# Side-chain recognition between an antibody Fv and ribosomal protein bS20

The target was the bacterial small ribosomal subunit protein bS20: MPQHKSAEKRMRTSAEARIRNRQKRTRCRAAEKKVLSLADKPTAQVELAKVFALLDHMATKGLYHQNTTARIKAKLSRHVGSLQG

The starting Fv had a heavy chain (HC) and a light chain (LC), each numbered sequentially: VH: QVQLVQSGAEVKKTGSSVKVSCKASGYSFDSYNIHWVRQAPGQALEWMGHFVPHLDYIKYNDKFKGRVTLTVDRSMSTAYMELSSLRSEDTAMYYCKTNKKKYEYWGQGTMVTVSS VL: DIVMTQSPDSLAVSLGERATINCKSSQSLLNPKTGLSVLTWYQQKPGQPPKLLIYWASKRASGVPDRFSGSGSGTDFTLTISSLQAEDVAVYYCQNNLYIALTFGQGTKVEIK

The two are predicted to dock like this:
């Protein structure tokens, strides 16, 4: 039954994609929280660069809107900038 | 010059609340994260939480189990720490402070005495 | 949370002699990518807020005399006062400054013998 096999494959593949996308969002949110949890500017700058790469990937995959990634980047940059005068 | 000036000493009963103010001057209020720490007489410093004004982000020390509320009034360049359900062990000097690399500014401290 | 443990709890040292204070963290404060150990030392005199002495384990803050030095990395740190002066009588604290959830050592009281 080709249609039944195709429907089952599509359901399984969709469920797997949903899990991967949730994991990516979780990883991205964890990286954002790590930057915000850091008190040390040189350490936070390194982590900021990693979060920027993750946010760009999330936008490319359509998991985040470009406006969302821009707002998050701005917030994290202001935080890191405030860690030393 | 950067300066943090705190409200005056408080005497409170157990079960009540206290709200300590920390007025900042000499810098842009959004430029610094404000930390609150306390020190019971003869004891070590204890971190209570911080407020990140430019992100409206707050992190609390879980030890206080929701008894601490941090707020700000940007128009007054003032940070506030409110501690509710006061206990005798909350008797301490309460400080606001910045946390920058080689430049740290501390408020003068606010003594809070809790008695039954 | 990172637990900070100091030793000794108190220390009596003659004027002009060396004072040594140890601090151990329950987790490494070293960021291997930056090479920095993010530990802070404070001095606190009675009736005053703490004063910043050392940041990044070994860097003296502005206006701190050369007799104060910090050393160590990772989990083990030392504050040294090379020639104790009368004005150095105080309580000294180490602090985790890697994460915003700040944690402090219990303090070391330094007195003149």
């Amino acid at each position: 039954m080709p249609q039944h096999k195709s429907a089952e494959k599509r359901m399984r593949t969709s469920a797997e994609a949903r899990i991967r996308n949730r994991q990516k969002r979780t990883r991205c949110r964890a990286a954002e929280k790590k930057v915000l949890s850091l008190a040390d500017k040189p350490t936070a700058q390194v982590e900021l660069a990693k979060v920027f790469a993750l946010l760009d990937h999330m936008a490319t995959k359509g998991l985040y809107h470009q406006n969302t990634t821009a707002r998050i980047k701005a917030k994290l940059s202001r935080h890191v900038g405030s860690l030393q005068g | 010059q950067v300066q943090l000036v705190q409200s005056g000493a408080e005497v409170k009963k157990t079960g009540s609340s206290v709200k300590v103010s920390c007025k900042a001057s000499g810098y842009s209020f959004d430029s610094y994260n404000i930390h609150w720490v306390r020190q019971a007489p003869g004891q070590a410093l204890e971190w209570m939480g911080h407020f990140v004004p430019h992100l409206d982000y707050i992190k609390y020390n879980d030890k206080f189990k929701g008894r601490v509320t941090l707020t700000v009034d940007r128009s007054m360049s003032t940070a506030y720490m409110e501690l509710s359900s006061l206990r005798s062990e909350d008797t301490a000097m309460y400080y606001c402070k910045t946390n920058k690399k080689k430049y740290e500014y501390w408020g003068q401290g606010t003594m809070v005495t809790v008695s039954s | 949370d990172i637990v900070m443990t100091q030793s000794p709890d108190s220390l009596a040292v003659s004027l002009g002699e060396r004072a040594t204070i140890n601090c151990k963290s329950s987790q490494s404060l070293l960021n291997p990518k930056t090479g920095l150990s993010v530990l802070t030392w404070y001095q606190q005199k009675p009736g005053q807020p703490p004063k910043l002495l050392i940041y990044w384990a070994s860097k003296r803050a502005s206006g701190v005399p050369d007799r104060f030095s910090g050393s160590g990395s990772g989990t083990d740190f030392t504050l040294t006062i090379s020639s104790l002066q009368a004005e150095d009588v105080a309580v000294y604290y180490c602090q985790n400054n890697l994460y915003i959830a700040l944690t402090f050592g219990q303090g070391t009281k330094v007195e003149i013998k």

All structures and binding effects described here were inferred by computation, not observed.

## LC CDR3 and the HC loops

The first mutant combined HC L55→E/HC K101→R/LC L98→I. HC L55 and HC K101 had only grazed the target's R78 and Q84, respectively (target residues carry no chain prefix). LC L98 had packed against L38 and T43 and made a backbone hydrogen bond with A39. Adding these replacements was predicted to weaken binding, so the starting Fv remained the working design. HC E55 gained a backbone hydrogen bond to R78, HC R101 found no steady partner, and LC I98 kept the leucine's contacts. Nearby LC I100 lost its packing on L38 and A39, a possible cause.

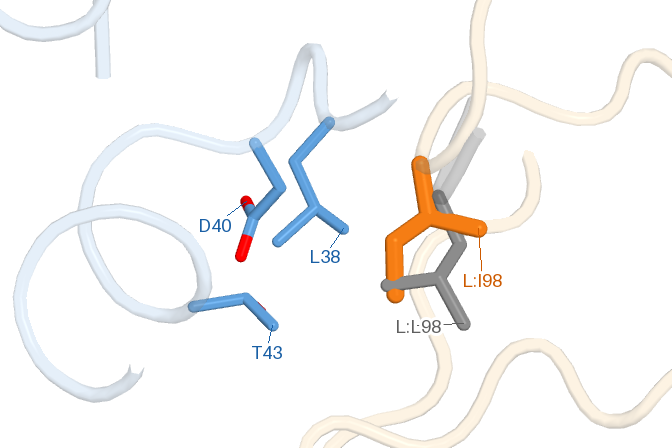
LC L98→I beside L38, D40 and T43, with the old side chain gray, the new one orange and target residues blue. The close-ups each come from a single predicted structure, whose polar contacts are dashed; a bond that most other predictions lack is treated as absent in the text.

Next came HC S31→V/LC L98→Q/LC Y99→H. HC S31 had no steady contact, while the two LC residues together covered S37, L38, A39 and T43. This sequence was modelled as binding more loosely. Its placement on the target was too uncertain for contacts to explain why.

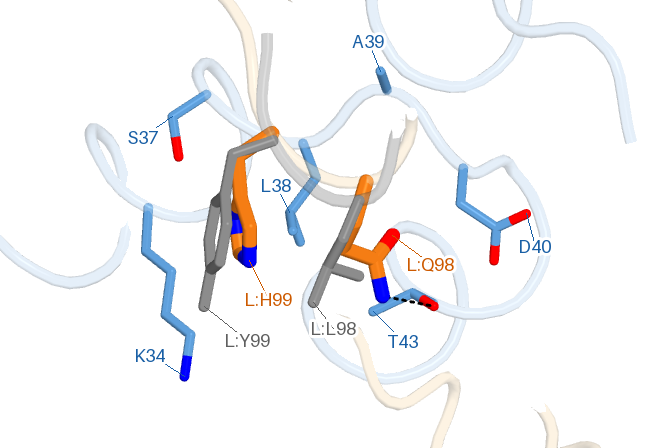
LC L98→Q/LC Y99→H near S37, L38, A39 and T43.

HC S31→D/HC N33→R/HC L55→F replaced the unengaged serine and two residues that brushed S82 and R78, respectively. Binding was expected to rise, and this mutant became the working design. The Fv shifted, giving up some LC CDR3 contacts. HC D31 formed a salt bridge with R78, HC R33 hydrogen-bonded to H79 and the backbone of L36 and L38, and HC F55 lay against L36, K75, L76 and H79. Charge pairing, longer reach and a broad aromatic face could all have contributed.

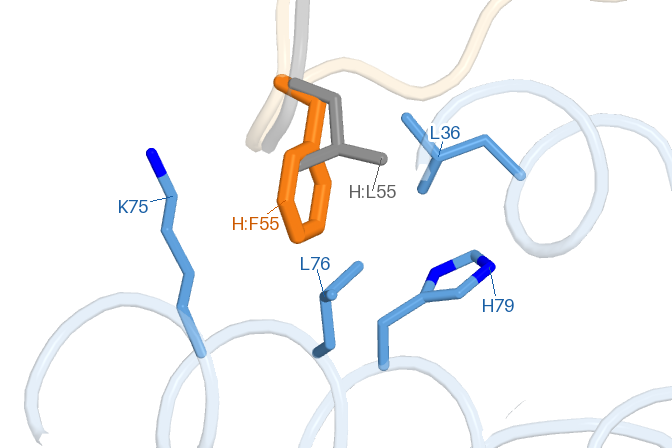
HC L55→F among L36, K75, L76 and H79, with the old binder laid onto the new pose.

## Around S82 and P42

HC K101→G removed the side chain of a residue hydrogen-bonded to S82, backbone to backbone. There was reason to expect neither stronger nor weaker binding, and the lysine stayed. Glycine made the same bond, suggesting that the main chain did the work here.

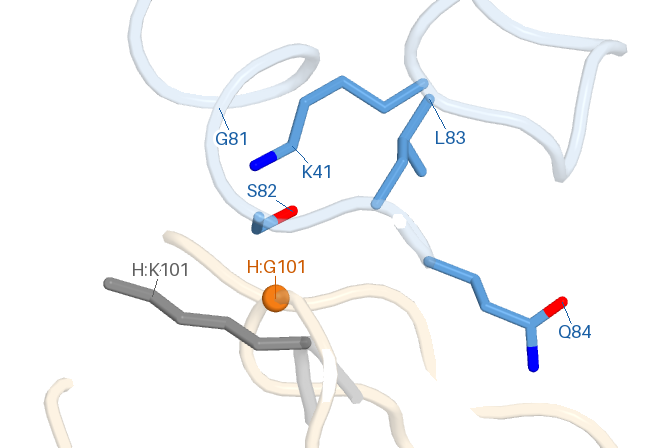
HC K101→G near G81, S82, L83 and Q84.

LC L36→N put an amide in place of a leucine resting on P42. Relative to the working design, the computed interaction was far weaker. The asparagine made no lasting contact, and HC H54 lost a backbone hydrogen bond to K75. Proline's nonpolar ring probably needed a hydrocarbon partner.

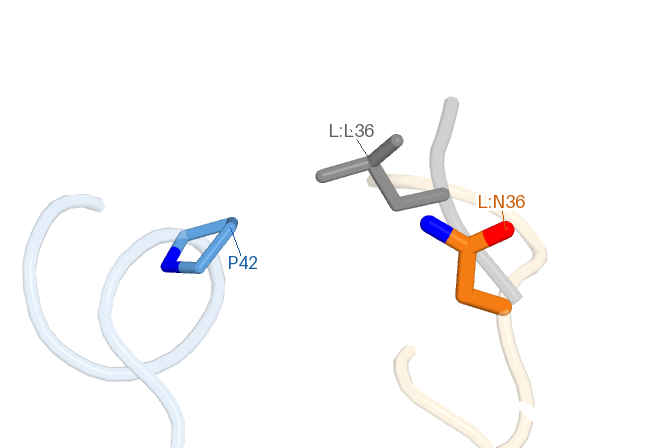
LC L36→N beside P42.

## HC CDR1 and CDR2

HC R33→N restored the original residue where arginine had bonded to H79 and the backbone of L36 and L38. This reversion was predicted to make binding much weaker. Asparagine only skimmed H79, S82 and L83, apparently too short to bridge the two stretches of the target.

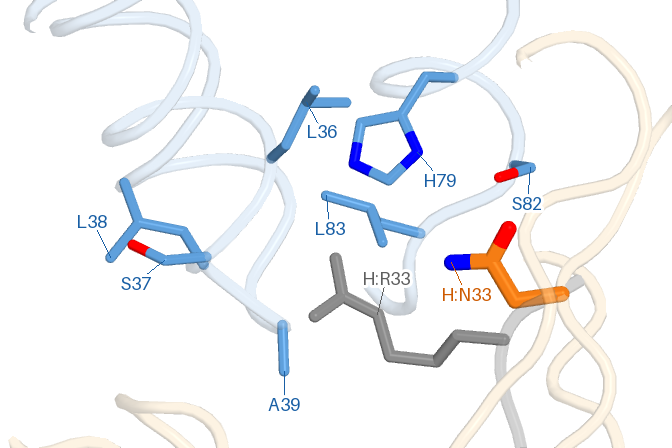
HC R33→N near L36, L38, H79, S82 and L83.

HC H54→V replaced a histidine that packed against K75 and made a backbone hydrogen bond to it. The mutant bound about as tightly in the model and was not adopted. Valine sat only lightly against K75 and R78, so the histidine's contacts seemed dispensable.

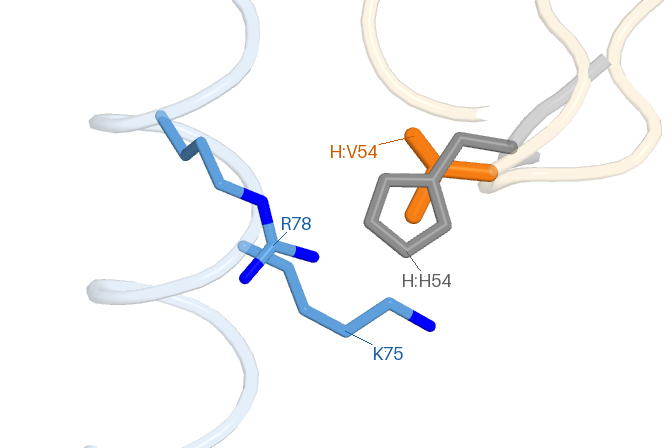
HC H54→V beside K75 and R78.

HC R33→P exchanged the arginine linking L36, L38 and H79 for a small ring. Binding was expected to fall sharply. Proline, which cannot donate hydrogen bonds, merely grazed S82, and the Fv shifted, separating HC V52 from H79. As with asparagine, loss of the arginine's bonds was the likely cause.

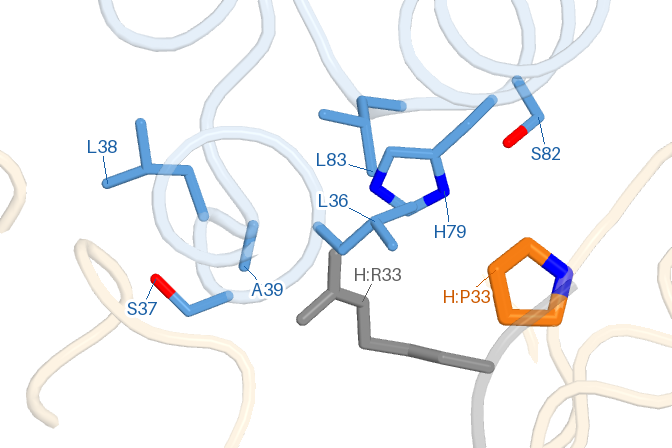
HC R33→P near L36, L38, H79 and S82.

HC Y32→H/HC V52→I/HC H54→V altered residues lying against S82, H79 and K75, respectively. There was reason to expect stronger binding, and all three replacements entered the working design. HC H32 and HC V54 kept those packing partners, HC I52 reached L36 as well as H79, and HC D31 added contacts with R78 and H79. Isoleucine's extra carbon may have improved the fit, although its effect was not isolated.

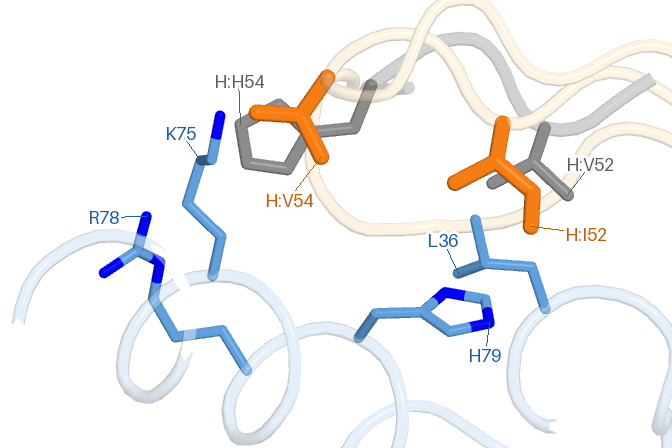
HC V52→I/HC H54→V among L36, K75, R78 and H79.

HC R33→P was then repeated in this background, where the arginine bonded to the L36 and L38 backbone and leaned on H79. Relative to the new working design, the predicted interaction was weaker. Proline scarcely reached H79 and S82, and new LC contacts with T43 and A39 apparently could not compensate for the missing bonds.

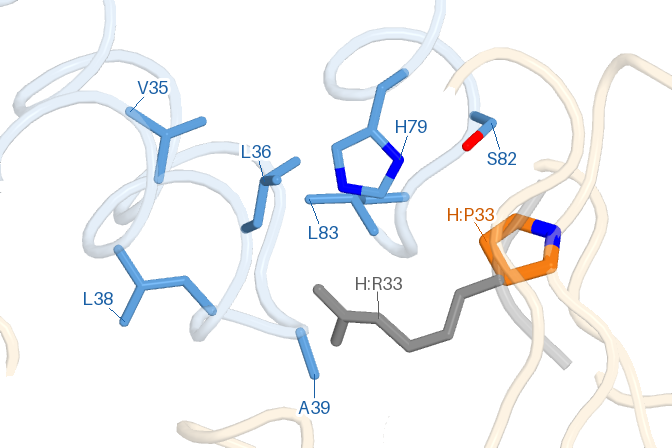
HC R33→P near V35, L36, L38, H79 and S82.

## The LC loops along L38 to K50

In HC V54→L/LC K33→Y/LC L98→G, the valine had rested on K75 and the leucine had brushed L38 and T43. LC K33 had packed against V46 and formed a salt bridge with E47, close to the like charge of K50. Together, the replacements were predicted to weaken binding. HC L54 added packing on R78, LC Y33 retained only V46, and LC G98 hardly met L38. Losing the salt bridge may have outweighed any relief from repulsion, though glycine's flexibility was another candidate.

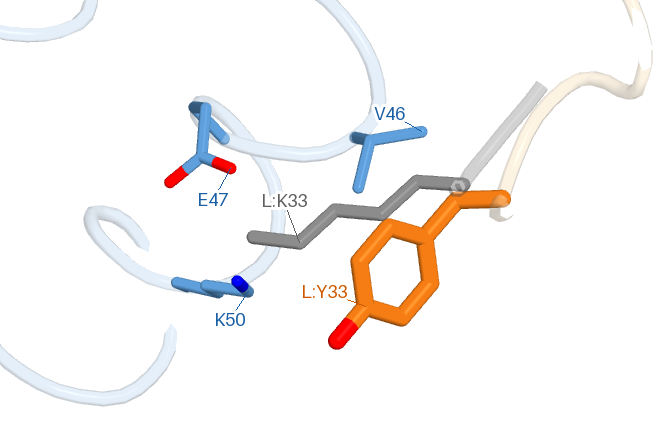
LC K33→Y beside V46, E47 and K50.

LC N31→H replaced an asparagine hydrogen-bonded to T43. The resulting sequence was modelled as binding more tightly and became the working design. Histidine lay across T43 and V46, LC Y99 gained packing on L38, and LC K33 was no longer close to K50. A ring covering this helical surface seemed worth more than the hydrogen bond.

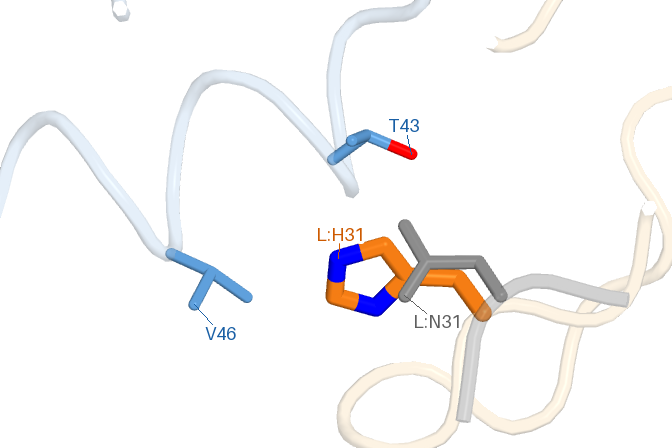
LC N31→H beside T43 and V46.

LC Y99→E placed an acid where tyrosine had leaned on L38. Binding was expected to hold, and the working design stayed as it was. Glutamate found no steady partner, implying that the tyrosine's packing contributed little.

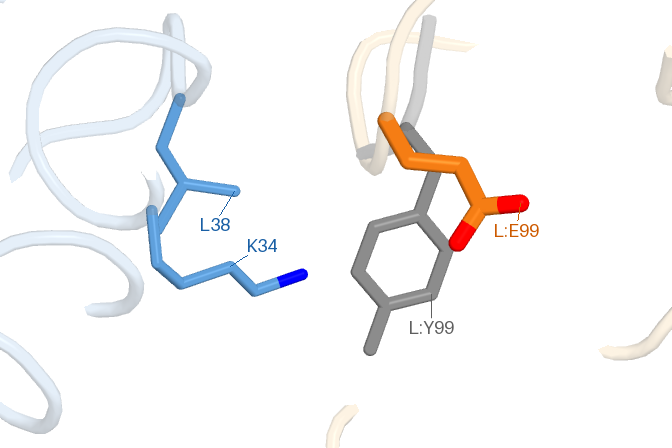
LC Y99→E near K34 and L38.

## The target's C-terminal tail and the patch at S37

HC N99→D/HC K101→G/HC K102→Y made HC CDR3 less positive. HC N99 had grazed S82 and Q84, HC K101 had bonded to the S82 backbone, and HC K102 had brushed G85. The computation gave reason to expect far weaker binding. HC Y102 settled against G85, but HC D99 only skimmed S82, HC G101 lost the backbone bond, and LC N97 lost a hydrogen bond to Q84. The charge shift may have suited the tail poorly, but this mutant could not separate the three effects.

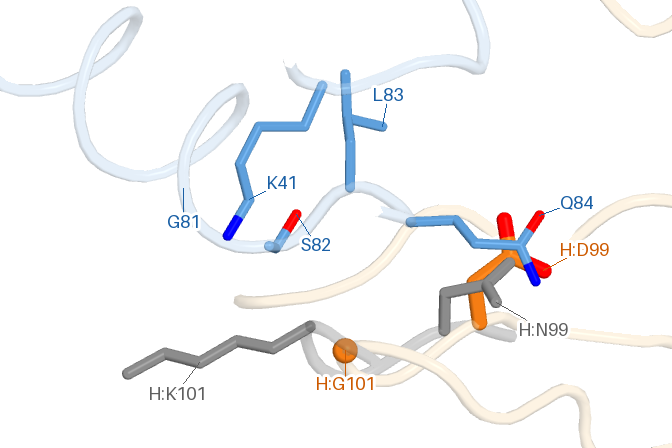
HC N99→D/HC K101→G near K41, S82, L83 and Q84.

HC Y57→I/LC N97→S/LC Y99→E changed a tyrosine covering L36 and S37, the asparagine bonded to Q84, and the tyrosine on L38. Compared with the working design, the modelled interaction was weaker. LC E99 formed a salt bridge with K34, but HC I57 and LC S97 made only glancing contacts. Either the lost packing or the lost hydrogen bond could have been responsible.

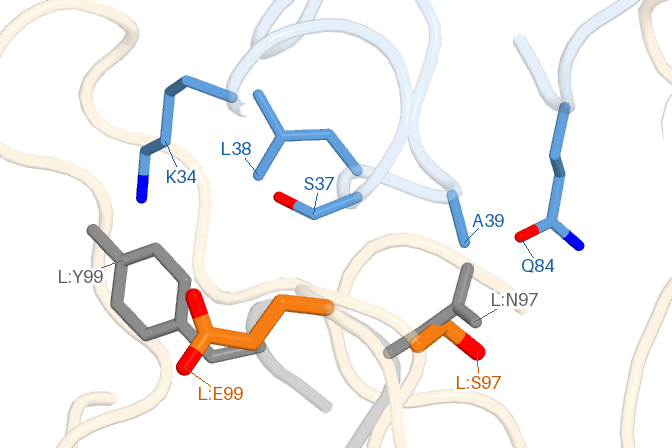
LC N97→S/LC Y99→E near K34, L38, A39 and Q84.

HC N99→D alone charged a residue that had lightly touched S82 and Q84. This single replacement was predicted to make binding much weaker, and so could have accounted for the HC CDR3 triple mutant's result. Aspartate kept the same faint contacts, while the bond from LC N97 to Q84 again disappeared, along with some packing on A39 and V46. A carboxylate partly shielded from water, with no positive partner, was a plausible cause.

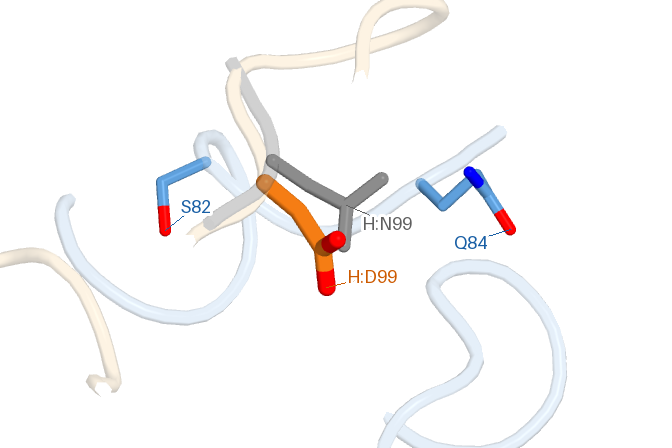
HC N99→D beside S82 and Q84.

LC N97→S alone shortened the side chain bonded to Q84. Binding was expected to fall. Serine only brushed A39 and D40, probably lacking the reach for Q84, and LC packing on V46 and L38 was also lost.

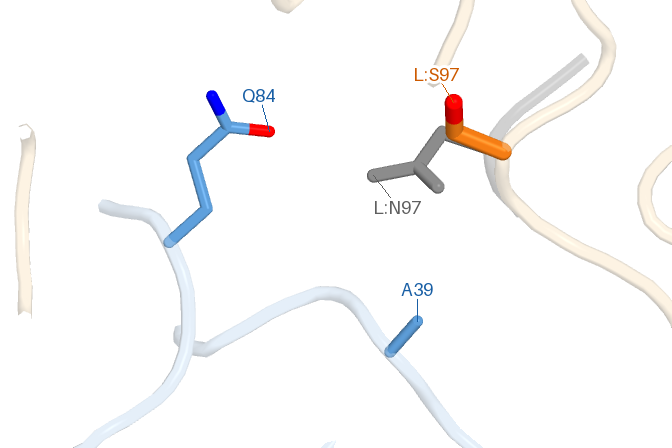
LC N97→S near A39 and Q84.

HC Y57→L/HC K101→G/LC L30→Y replaced the tyrosine on L36 and S37, the lysine bonded to S82, and a leucine with no steady contact. There was reason to expect essentially unchanged binding, and the mutant was not adopted. HC L57 still covered L36, HC G101 kept the backbone bond, and LC Y30 remained unengaged. New contacts with H79 and Q84 may have offset packing lost elsewhere.

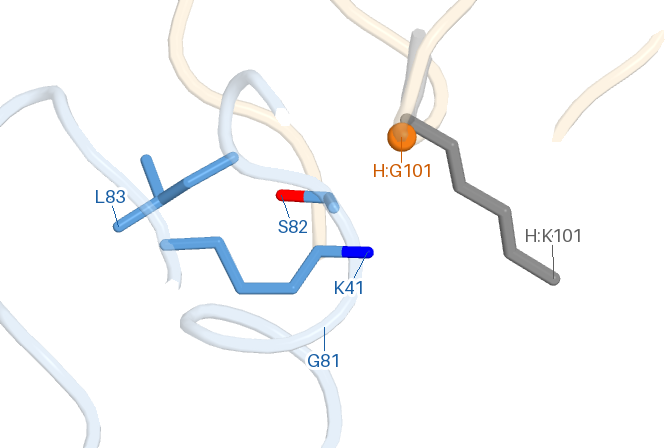
HC K101→G near K41, G81, S82 and L83.

## The interface as a whole

The best design carried HC S31→D/HC Y32→H/HC N33→R/HC V52→I/HC H54→V/HC L55→F/LC N31→H. It was predicted to bind far better than the starting Fv, through a confidently modelled interface.

Its sequence was: VH: QVQLVQSGAEVKKTGSSVKVSCKASGYSFDDHRIHWVRQAPGQALEWMGHFIPVFDYIKYNDKFKGRVTLTVDRSMSTAYMELSSLRSEDTAMYYCKTNKKKYEYWGQGTMVTVSS VL: DIVMTQSPDSLAVSLGERATINCKSSQSLLHPKTGLSVLTWYQQKPGQPPKLLIYWASKRASGVPDRFSGSGSGTDFTLTISSLQAEDVAVYYCQNNLYIALTFGQGTKVEIK

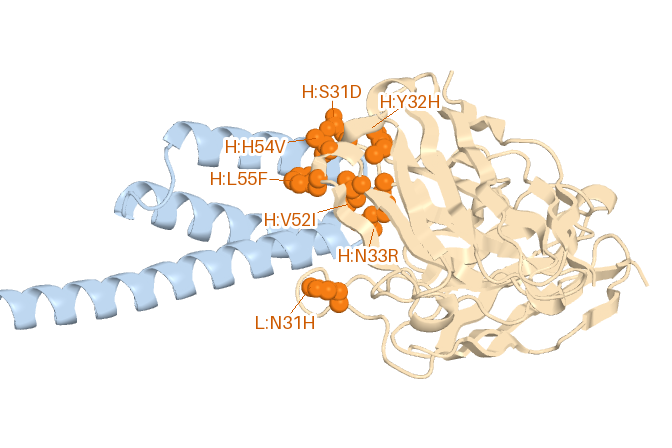
The whole final complex, with the target pale blue, the binder pale orange and side chains that differ from the start as orange spheres.

The predictions most clearly favored arginine at HC 33, long enough to hydrogen-bond to the L36 and L38 backbone. Around it they favored an acid at HC 31 facing R78, and hydrophobic side chains at HC 52 and HC 55 against L36 and the helix from K75 to H79, although these arrived only in combinations. On the LC side, they preferred histidine at LC 31 over T43 and V46, leucine at LC 36 on P42, and asparagine at LC 97 reaching Q84.

HC H54→V, HC K101→G and LC Y99→E each made little computed difference alone. The changes to avoid, by these predictions, were asparagine or proline at HC 33, a polar amide at LC 36, a shorter side chain at LC 97, and a negative charge at HC 99, even though the neutral residue there scarcely touched the target.